# A nanobody against an AraC/XylS-type helix-turn-helix protein

The starting design was a 122-residue nanobody, sitting with CDR2 and CDR3 against a largely helical face of its target, an HTH AraC/XylS-type domain-containing protein from Gammaproteobacteria.

Target: MQPRPIAETSSPFPSPTQGLDWGNDHHHARIANVLRHMQAHFAEPLDINALADIASMSQSSLHQHFNAVTNASPLQYIKAIRLHRAQHLLSDSQLSVSEAAWEAGYQSLSQFSREYKRLFGDVPSRAVGSVVG

Starting nanobody: QVQLQESGGGLVQAGGSLRLSCAASGNLSRFLSVGWYRQAPGKEREFVAGIVVGIFTNYADSVKGRFTISRDNAKNTVYLQMNSLKPEDTAVYYCAVSSELVLRNPEDFDYWGQGTQVTVSS

Computed backbone of the complex, before any changes:
């Protein structure tokens, strides 16, 4: 059976700009565009050059301003997106743990399980059919 | 090293509100996870609320809809707005930070505040 693509457009995530520490207006719009792109493309391999292009910044400037807004590197941020997306997939769908990990962009189930448990305090299998809070 | 100091605790009637603050001596922007925990007498420290990468909020079921966590990196401060307080919310409240993607396990946090007492009378 071929994997079913996820067509769900509703987002359990907060707005990319909500609750973040925004600075100068010139950088605000550029980082907001990066965050929107990452939230739309979280399951794809992270491409720092593409993000820098979206922000119209050098890679070093991107990392600096991205961290100032999010308190994270782009890699850390996308990992958080993937884990939160996987949590909602486990609670809201008929997906197995491995299917949810794959749809969230993980290539290794063991890595997914470790990171998920470390963030959410329990193994992914406990989340199947649970209400996500 | 970073030092965390909670404030805003006190005695309040049931149904009332308090706003806790956690001031950091260091730069909060270096931490991926920020959380509030509480410990009532004779009980284990329990997760209350947390923020991951500045945007993803999580709440214990017992406080959802009543408590709101927020963060102000410019002021190096984390807040916990507590509304509709119940006697069961009586505890010492601690803030904590971690440089890792962690949230619900207190063992995973790098730095802790000294705590602030919240007492909710019936």
């Amino acid at each position: 059976m071929q994997p079913r693509p996820i067509a769900e457009t509703s987002s359990p995530f907060p707005s990319p700009t909500q609750g973040l520490d925004w600075g100068n207006d010139h950088h605000h719009a550029r980082i907001a565009n990066v965050l929107r792109h990452m939230q739309a493309h979280f399951a794809e391999p992270l491409d720092i050059n593409a993000l820098a292009d979206i922000a119209s910044m050098s890679q070093s400037s991107l990392h600096q301003h991205f961290n100032a807004v999010t308190n994270a590197s782009p890699l850390q941020y996308i990992k958080a997106i993937r884990l939160h997306r996987a949590q909602h997939l486990l609670s809201d769908s008929q997906l197995s743990v491995s299917e949810a990990a794959w749809e969230a962009g993980y290539q290794s189930l063991s890595q997914f399980s470790r990171e998920y448990k470390r963030l959410f305090g329990d193994v992914p299998s406990r989340a199947v059919g649970s209400v996500v809070g | 090293q970073v030092q965390l100091q909670e404030s805003g605790g006190g005695l309040v009637q049931a149904g009332g509100s308090l706003r806790l603050s956690c001031a950091a001596s260091g730069n909060l922007s270096r931490f991926l996870s920020v959380g509030w925990y509480r410990q009532a007498p004779g009980k284990e420290r329990e997760f209350v609320a947390g923020i991951v990468v500045g945007i993803f909020t999580n709440y214990a079921d017992s406080v959802k809809g009543r408590f709101t966590i927020s963060r102000d990196n410019a002021k190096n401060t984390v807040y916990l707005q507590m509304n509709s307080l119940k006697p069961e919310d009586t505890a010492v409240y601690y803030c904590a930070v971690s440089s890792e993607l962690v949230l619900r396990n207190p063992e995973d946090f790098d730095y802790w505040g000294q705590g602030t007492q919240v007492t909710v009378s019936s």

Every structure and outcome here was computed, with nothing measured experimentally. Numbering runs sequentially along each chain, without an antibody scheme.

In CDR2, Val53, Ile55 and Phe56 covered a patch around target Tyr77, Ala80 and Ile81, while CDR1's Leu32 rested on target Ala72 and Gln76. In CDR3, Glu100 formed a salt bridge with target Arg118, Leu101 lay against target Lys79, and Arg104 against target Phe120. Each variant was compared with the best design so far, called the reference.

## The CDR1 edge

The first variant combined Arg30→Ser and Phe31→Met. Arg30 had no steady partner, and Phe31 only grazed target Asn71. The variant was predicted to bind more strongly than the start and became the reference. Both new residues merely brushed Asn71, so the contacts did not explain the gain.

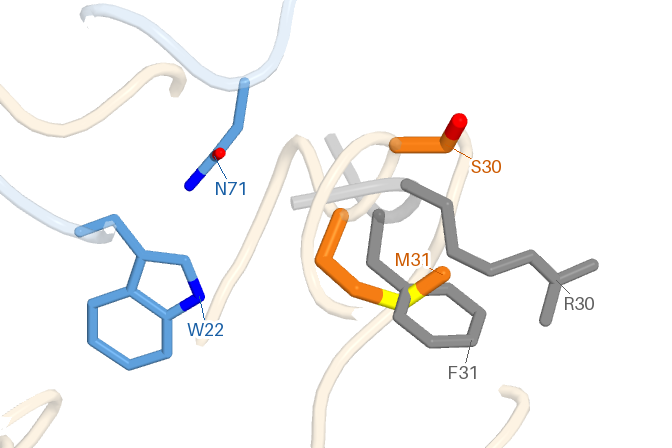
Arg30→Ser and Phe31→Met near target Trp22 and Asn71, with old side chains gray, new ones orange and target residues blue. The close-ups each come from a single predicted structure, whose polar contacts are dashed; the text goes by what most predictions agree on, which may be fewer bonds.

## The CDR2 turn and CDR3's position 104

Gly54→Pro and Arg104→Tyr replaced a glycine skimming target Gln18, Gly19 and Leu20, and the arginine on target Phe120. With these swaps, the modelled grip was far looser. No reliable pose emerged to show which was responsible.

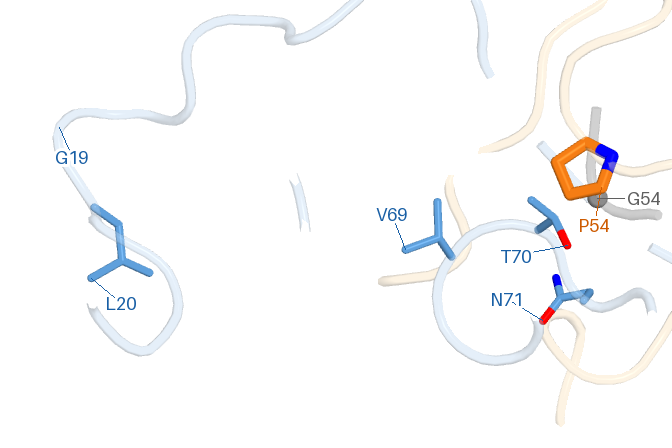
Gly54→Pro beside target Gly19, Leu20 and Thr70.

Val53→Gly and Ile55→Asn removed two hydrophobic side chains, the valine touching target Tyr77 and Ala80, the isoleucine target Leu20 and Tyr77. This mutant was expected to bind more avidly and became the reference. Asn55 hydrogen-bonded to target Tyr77 and the Gln18 backbone, and Gly54 gained a backbone hydrogen bond with target Thr70, although Val52 lost its packing. Trimming position 53 may have let the turn settle where an amide could find polar partners.

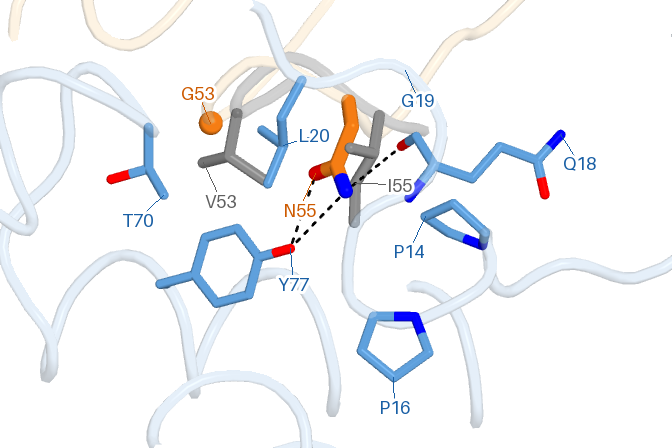
Val53→Gly and Ile55→Asn among target Gln18, Leu20, Thr70 and Tyr77.

Gly54→Pro and Arg104→Tyr were next made in this reference, where Gly54 and Arg104 bonded backbone to backbone with target Thr70 and Leu119, respectively. Per the model, the pair greatly impaired recognition, leaving no dependable pose. Proline lacks a backbone NH and restricts a turn, but its share of the blame was unclear.

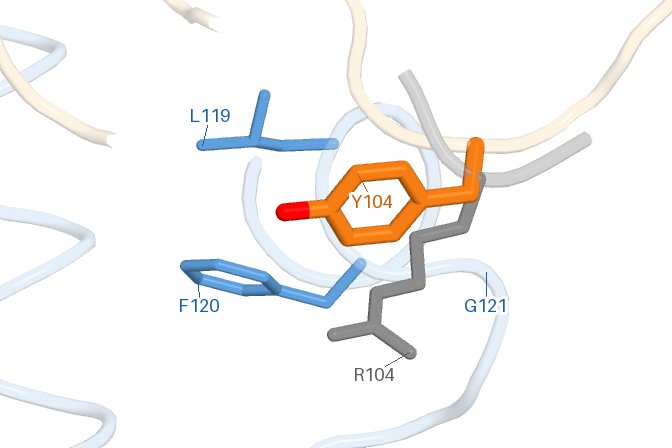
Arg104→Tyr overlaid on the earlier pose, near target Leu119, Phe120 and Gly121.

Another variant paired Gly54→Pro, at the bond to target Thr70, with Glu107→Arg, at a position without steady contact. Predicted affinity fell sharply. Pro54 packed against target Thr70 and Tyr77, but the pose shifted and Asn55 lost its hold on target Gln18 through Leu20. The turn apparently accommodated proline at its neighbor's expense here.

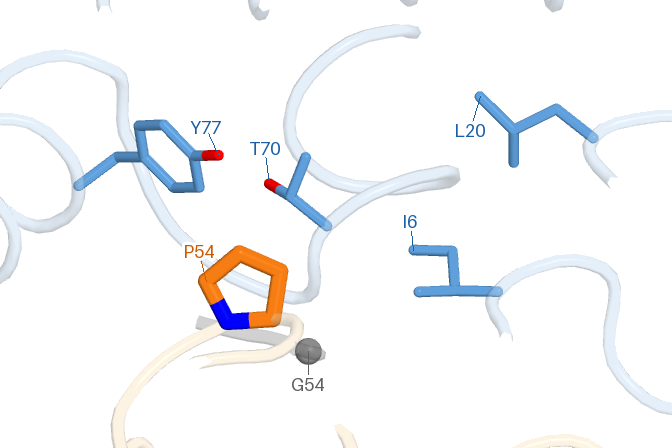
Gly54→Pro with target Ile6, Leu20, Thr70 and Tyr77.

Gly54→Asn came with Glu100→Asp and Leu101→Phe. The old residues had, respectively, bonded to target Thr70, paired with target Arg118, and nestled among target Lys79, Ala80, Leu83 and Leu119. Against the reference, the computed result was far worse. The Thr70 bond and salt bridge survived, but Phe101 missed Leu83 and Asn55 lost target Gln18 through Leu20. A poorly fitting ring or a disturbed turn could have been responsible.

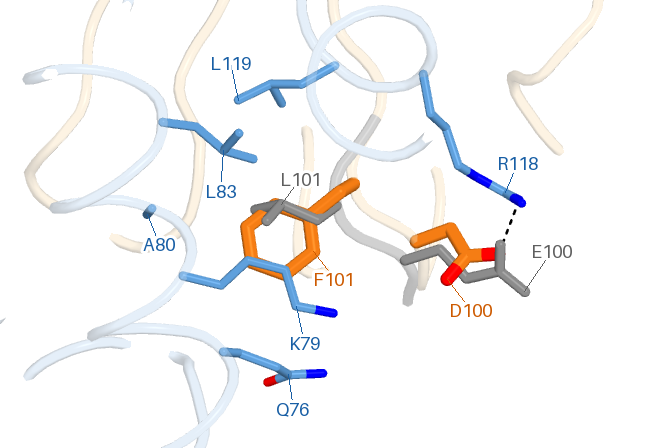
Leu101→Phe and Glu100→Asp near target Lys79, Leu83, Arg118 and Leu119.

Arg104→Tyr and Glu107→Arg changed the residue lying along target Leu119 and Phe120, plus the unengaged glutamate. This variant was predicted to show much weaker binding. It could not be placed with confidence, so the cause stayed open.

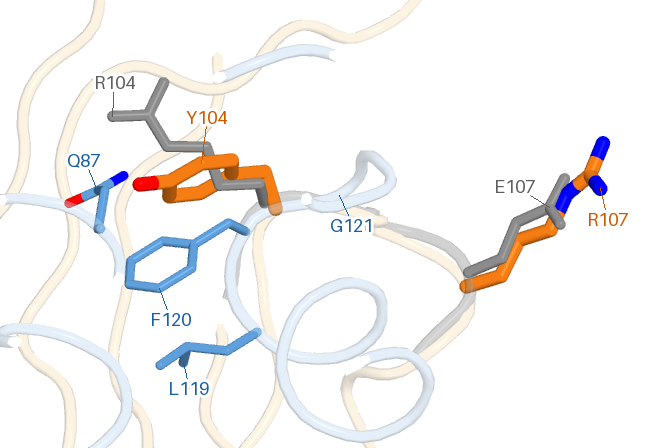
Arg104→Tyr and Glu107→Arg overlaid on the earlier pose, near target Gln87, Leu119 and Phe120.

Asn55→Met, Leu101→Met and Arg104→Trp altered the contacts around target Gln18, Leu83 and Phe120, respectively. Once they were made, the binder was expected to grip far more loosely. Its pose was uncertain, though losing the hydrogen-bonding amide at 55 plausibly contributed.

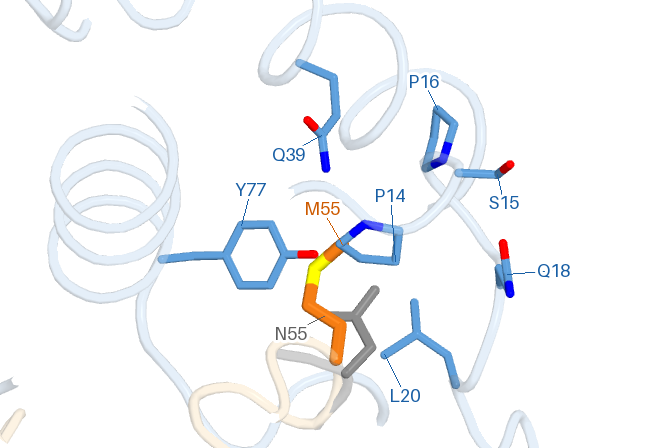
Asn55→Met overlaid on the earlier pose, near target Pro14, Gln18 and Tyr77.

Gly53→Val and Asn55→Ile restored starting residues, alongside Ser99→Asp. Gly53 had made only glancing contacts, Asn55 had bonded to target Gln18 and Tyr77, and Ser99's backbone to target Gln76. The mutant was modelled as binding less avidly. Hydrophobic packing returned, but those bonds vanished, as did Gly54's to target Thr70, suggesting that the polar network was worth more.

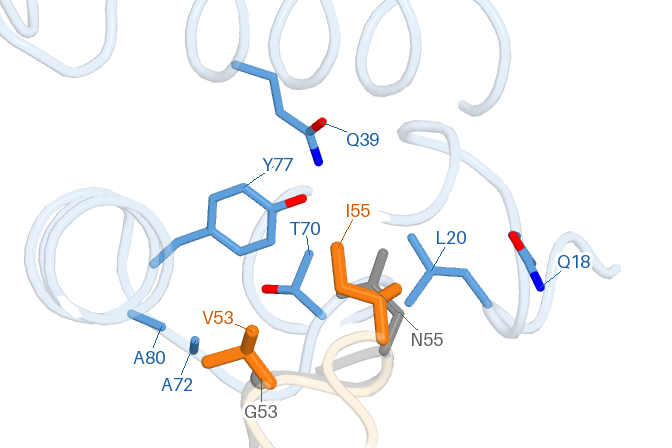
Gly53→Val and Asn55→Ile among target Leu20, Tyr77 and Ala80.

Met31→Phe and Gly54→Pro changed a light contact with target Asn71 and the residue bonded to target Thr70. According to the model, recognition suffered badly. Phe31 stayed peripheral and Pro54 met target Leu20, Thr70 and Tyr77, while Asn55 lost its Tyr77 bond and some loop packing. Those uncompensated losses may have mattered.

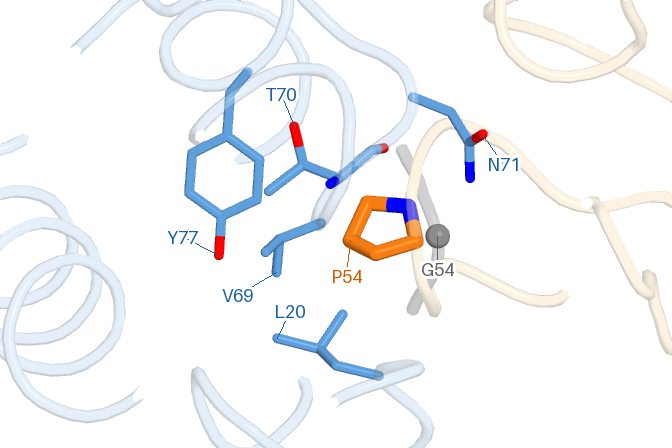
Gly54→Pro near target Leu20, Thr70 and Tyr77.

## Along CDR2 and CDR3

Gly53→Tyr and Ser99→Leu replaced a glycine close to target Ala72 and Tyr77 and the serine bonded to target Gln76. Computed affinity dropped steeply, with no trustworthy pose. Crowding by the large ring at 53 was one possible cause.

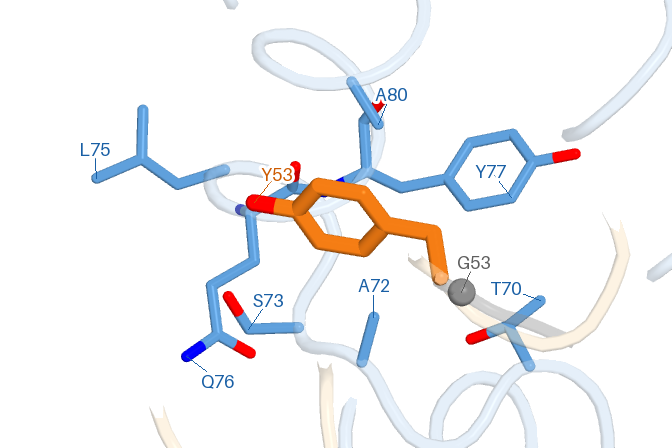
Gly53→Tyr overlaid on the earlier pose, among target Ala72, Gln76 and Tyr77.

Val102→Leu, Arg104→Phe and Asp108→Trp came together. Val102 had rested on target Arg118, Asp108 had grazed it, and Arg104 had engaged target Leu119 and Phe120. The prediction came out worse than for the reference. Leu102 and Phe104 preserved their contacts, the ring adding target Gly121, while Trp108 found no steady partner. Removing a negative charge near Arg118 might have hurt.

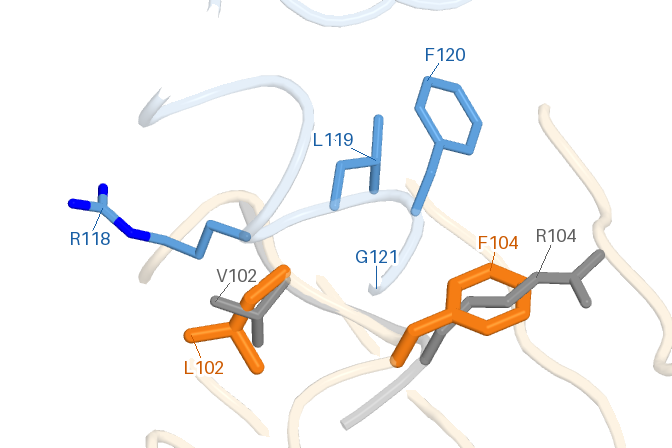
Val102→Leu and Arg104→Phe along target Arg118 through Gly121.

Asn55→Tyr and Thr57→Leu swapped the amide bonded to target Gln18 and Tyr77 and a threonine with no lasting contact. Weaker binding was predicted. Tyr55 lay against target Val69 and Thr70 instead, and Leu57 remained unengaged. The new packing probably failed to repay the lost hydrogen bonds.

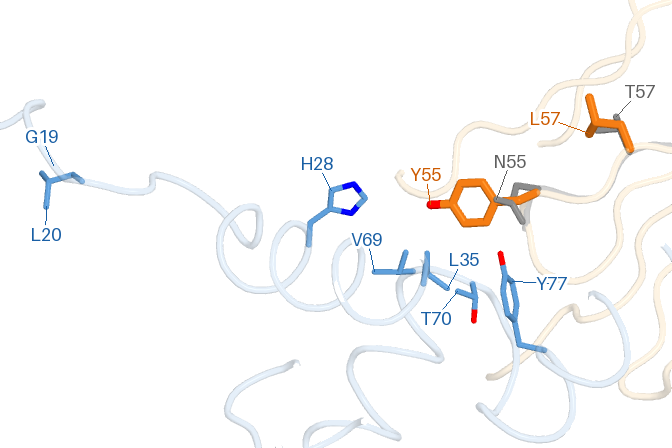
Asn55→Tyr and Thr57→Leu with target Leu20, Val69, Thr70 and Tyr77.

Gly54→Pro and Arg104→Tyr were combined with Phe109→Leu. Gly54 and Arg104 had held the backbone bonds to target Thr70 and Leu119, while Phe109 had no steady target contact. With all three swaps, the modelled grip tightened, and this became the reference. Pro54 packed against target Leu20, Thr70 and Tyr77. Asn55 gave up its Tyr77 bond but gained bonds to the backbone of target Ser15 and Pro16. Tyr104 kept the backbone bond and leaned on target Leu119 and Phe120.

The same pair without Leu109 had fared far worse on the same reference, so that swap made the difference. Leu109 had no steady target contact either, and perhaps acted by changing how CDR3 sat on the nanobody.

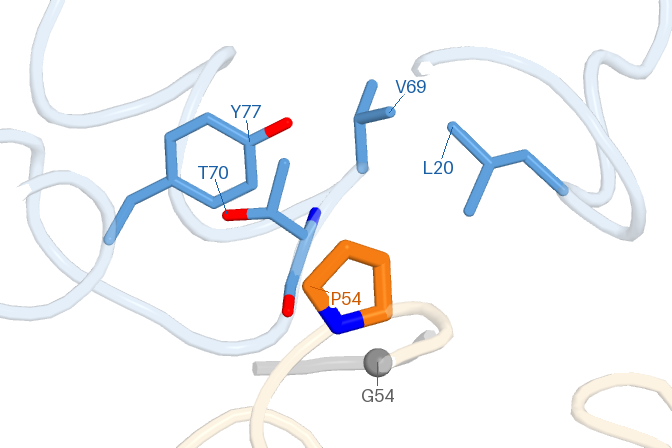
Gly54→Pro beside target Leu20, Val69, Thr70 and Tyr77.

## The patch under binder Leu101

Ser99→Ile and Leu101→Lys changed the serine bonded to target Gln76 and the leucine seated on target Lys79, Leu83 and Leu119. This mutant was expected to bind far less avidly and had no convincing pose. A positive charge on a greasy patch beside Lys79 was a likely liability.

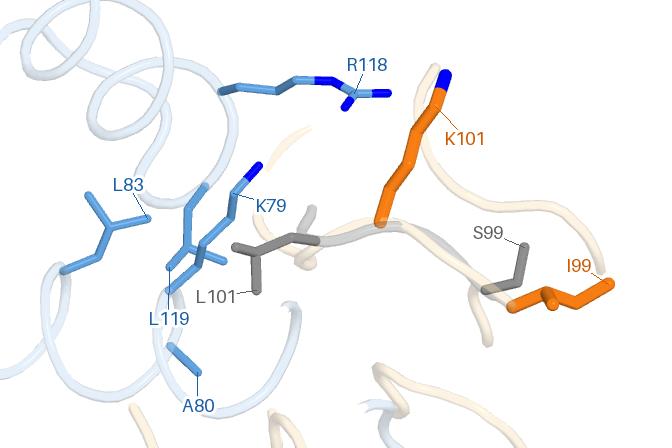
Ser99→Ile and Leu101→Lys overlaid on the earlier pose, near target Lys79, Leu83 and Leu119.

Leu101→Asn and Leu103→Phe replaced that same leucine and one that just brushed target Arg118 and Leu119. Per the model, recognition was severely impaired. Asn101 bonded to the backbone of target Gln76 and Phe103 packed against Leu119, but Tyr104 lost its backbone bond. The small amide seemed a poor substitute for leucine's nonpolar bulk.

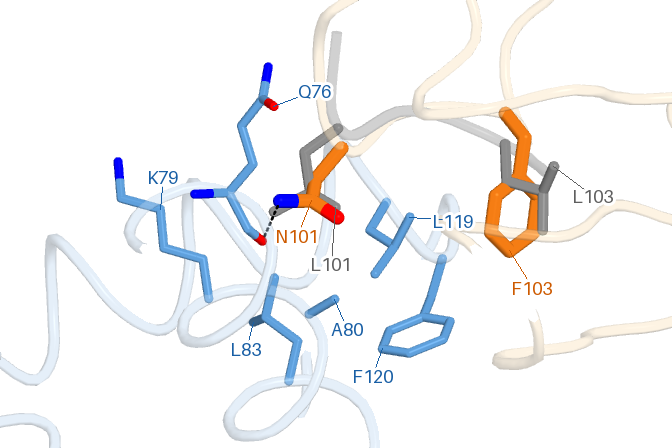
Leu101→Asn and Leu103→Phe near target Gln76, Leu83 and Leu119.

Leu32→Lys and Leu101→Phe exchanged the leucine on target Ala72 and Gln76 and the one on the target's Leu83 patch. Predicted affinity decreased greatly, and the pose was unresolved. Burying a charge at 32 or misfitting a ring at 101 could each have contributed.

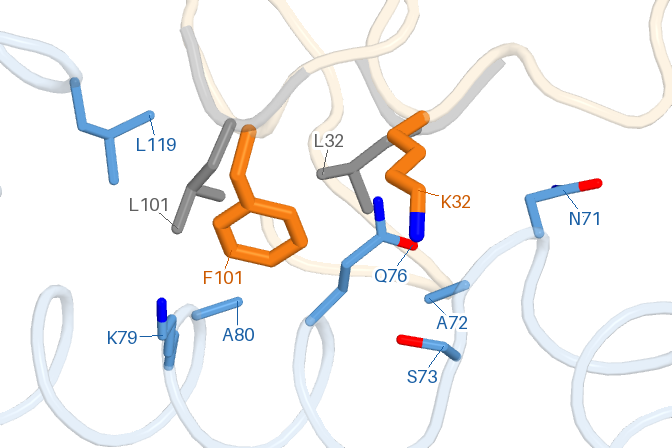
Leu32→Lys and Leu101→Phe overlaid on the earlier pose, near target Ala72, Gln76 and Lys79.

## The whole interface

The best design carried Arg30→Ser, Phe31→Met, Val53→Gly, Gly54→Pro, Ile55→Asn, Arg104→Tyr and Phe109→Leu. It had a confidently modelled interface and was predicted to bind far better than the start.

Final nanobody: QVQLQESGGGLVQAGGSLRLSCAASGNLSSMLSVGWYRQAPGKEREFVAGIVGPNFTNYADSVKGRFTISRDNAKNTVYLQMNSLKPEDTAVYYCAVSSELVLYNPEDLDYWGQGTQVTVSS

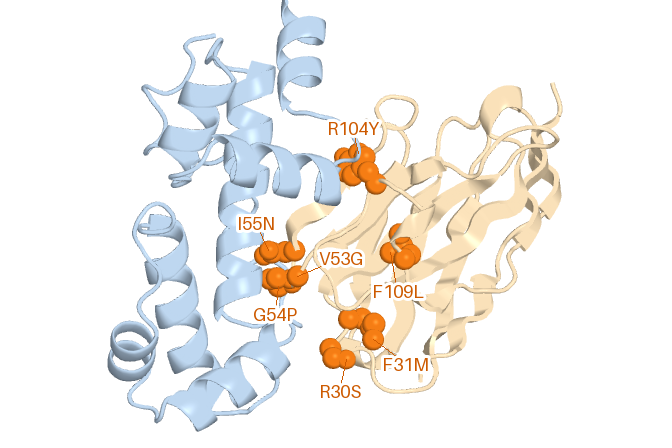
The final complex, with the target pale blue, the binder pale orange and side chains changed from the start as orange spheres.

The predictions favored a compact CDR2 turn, with Gly53 beside an Asn55 that hydrogen-bonded to the target's Ser15 to Gln18 loop, and aromatic Phe56 on the helix from target Tyr77 to His84. In CDR3, they favored aliphatic Leu101 on target Leu83 and Leu119, acidic Glu100 facing target Arg118, and a backbone bond from position 104 to target Leu119. Leu32 and Val102 supplied further nonpolar packing. Pro54 and Tyr104 were favored only together with Leu109.

The changes to avoid, all tested alongside other swaps, were bulk at 53, hydrophobic or aromatic residues at 55, lysine at 32, replacement of Ser99, and charged, polar or aromatic residues at 101.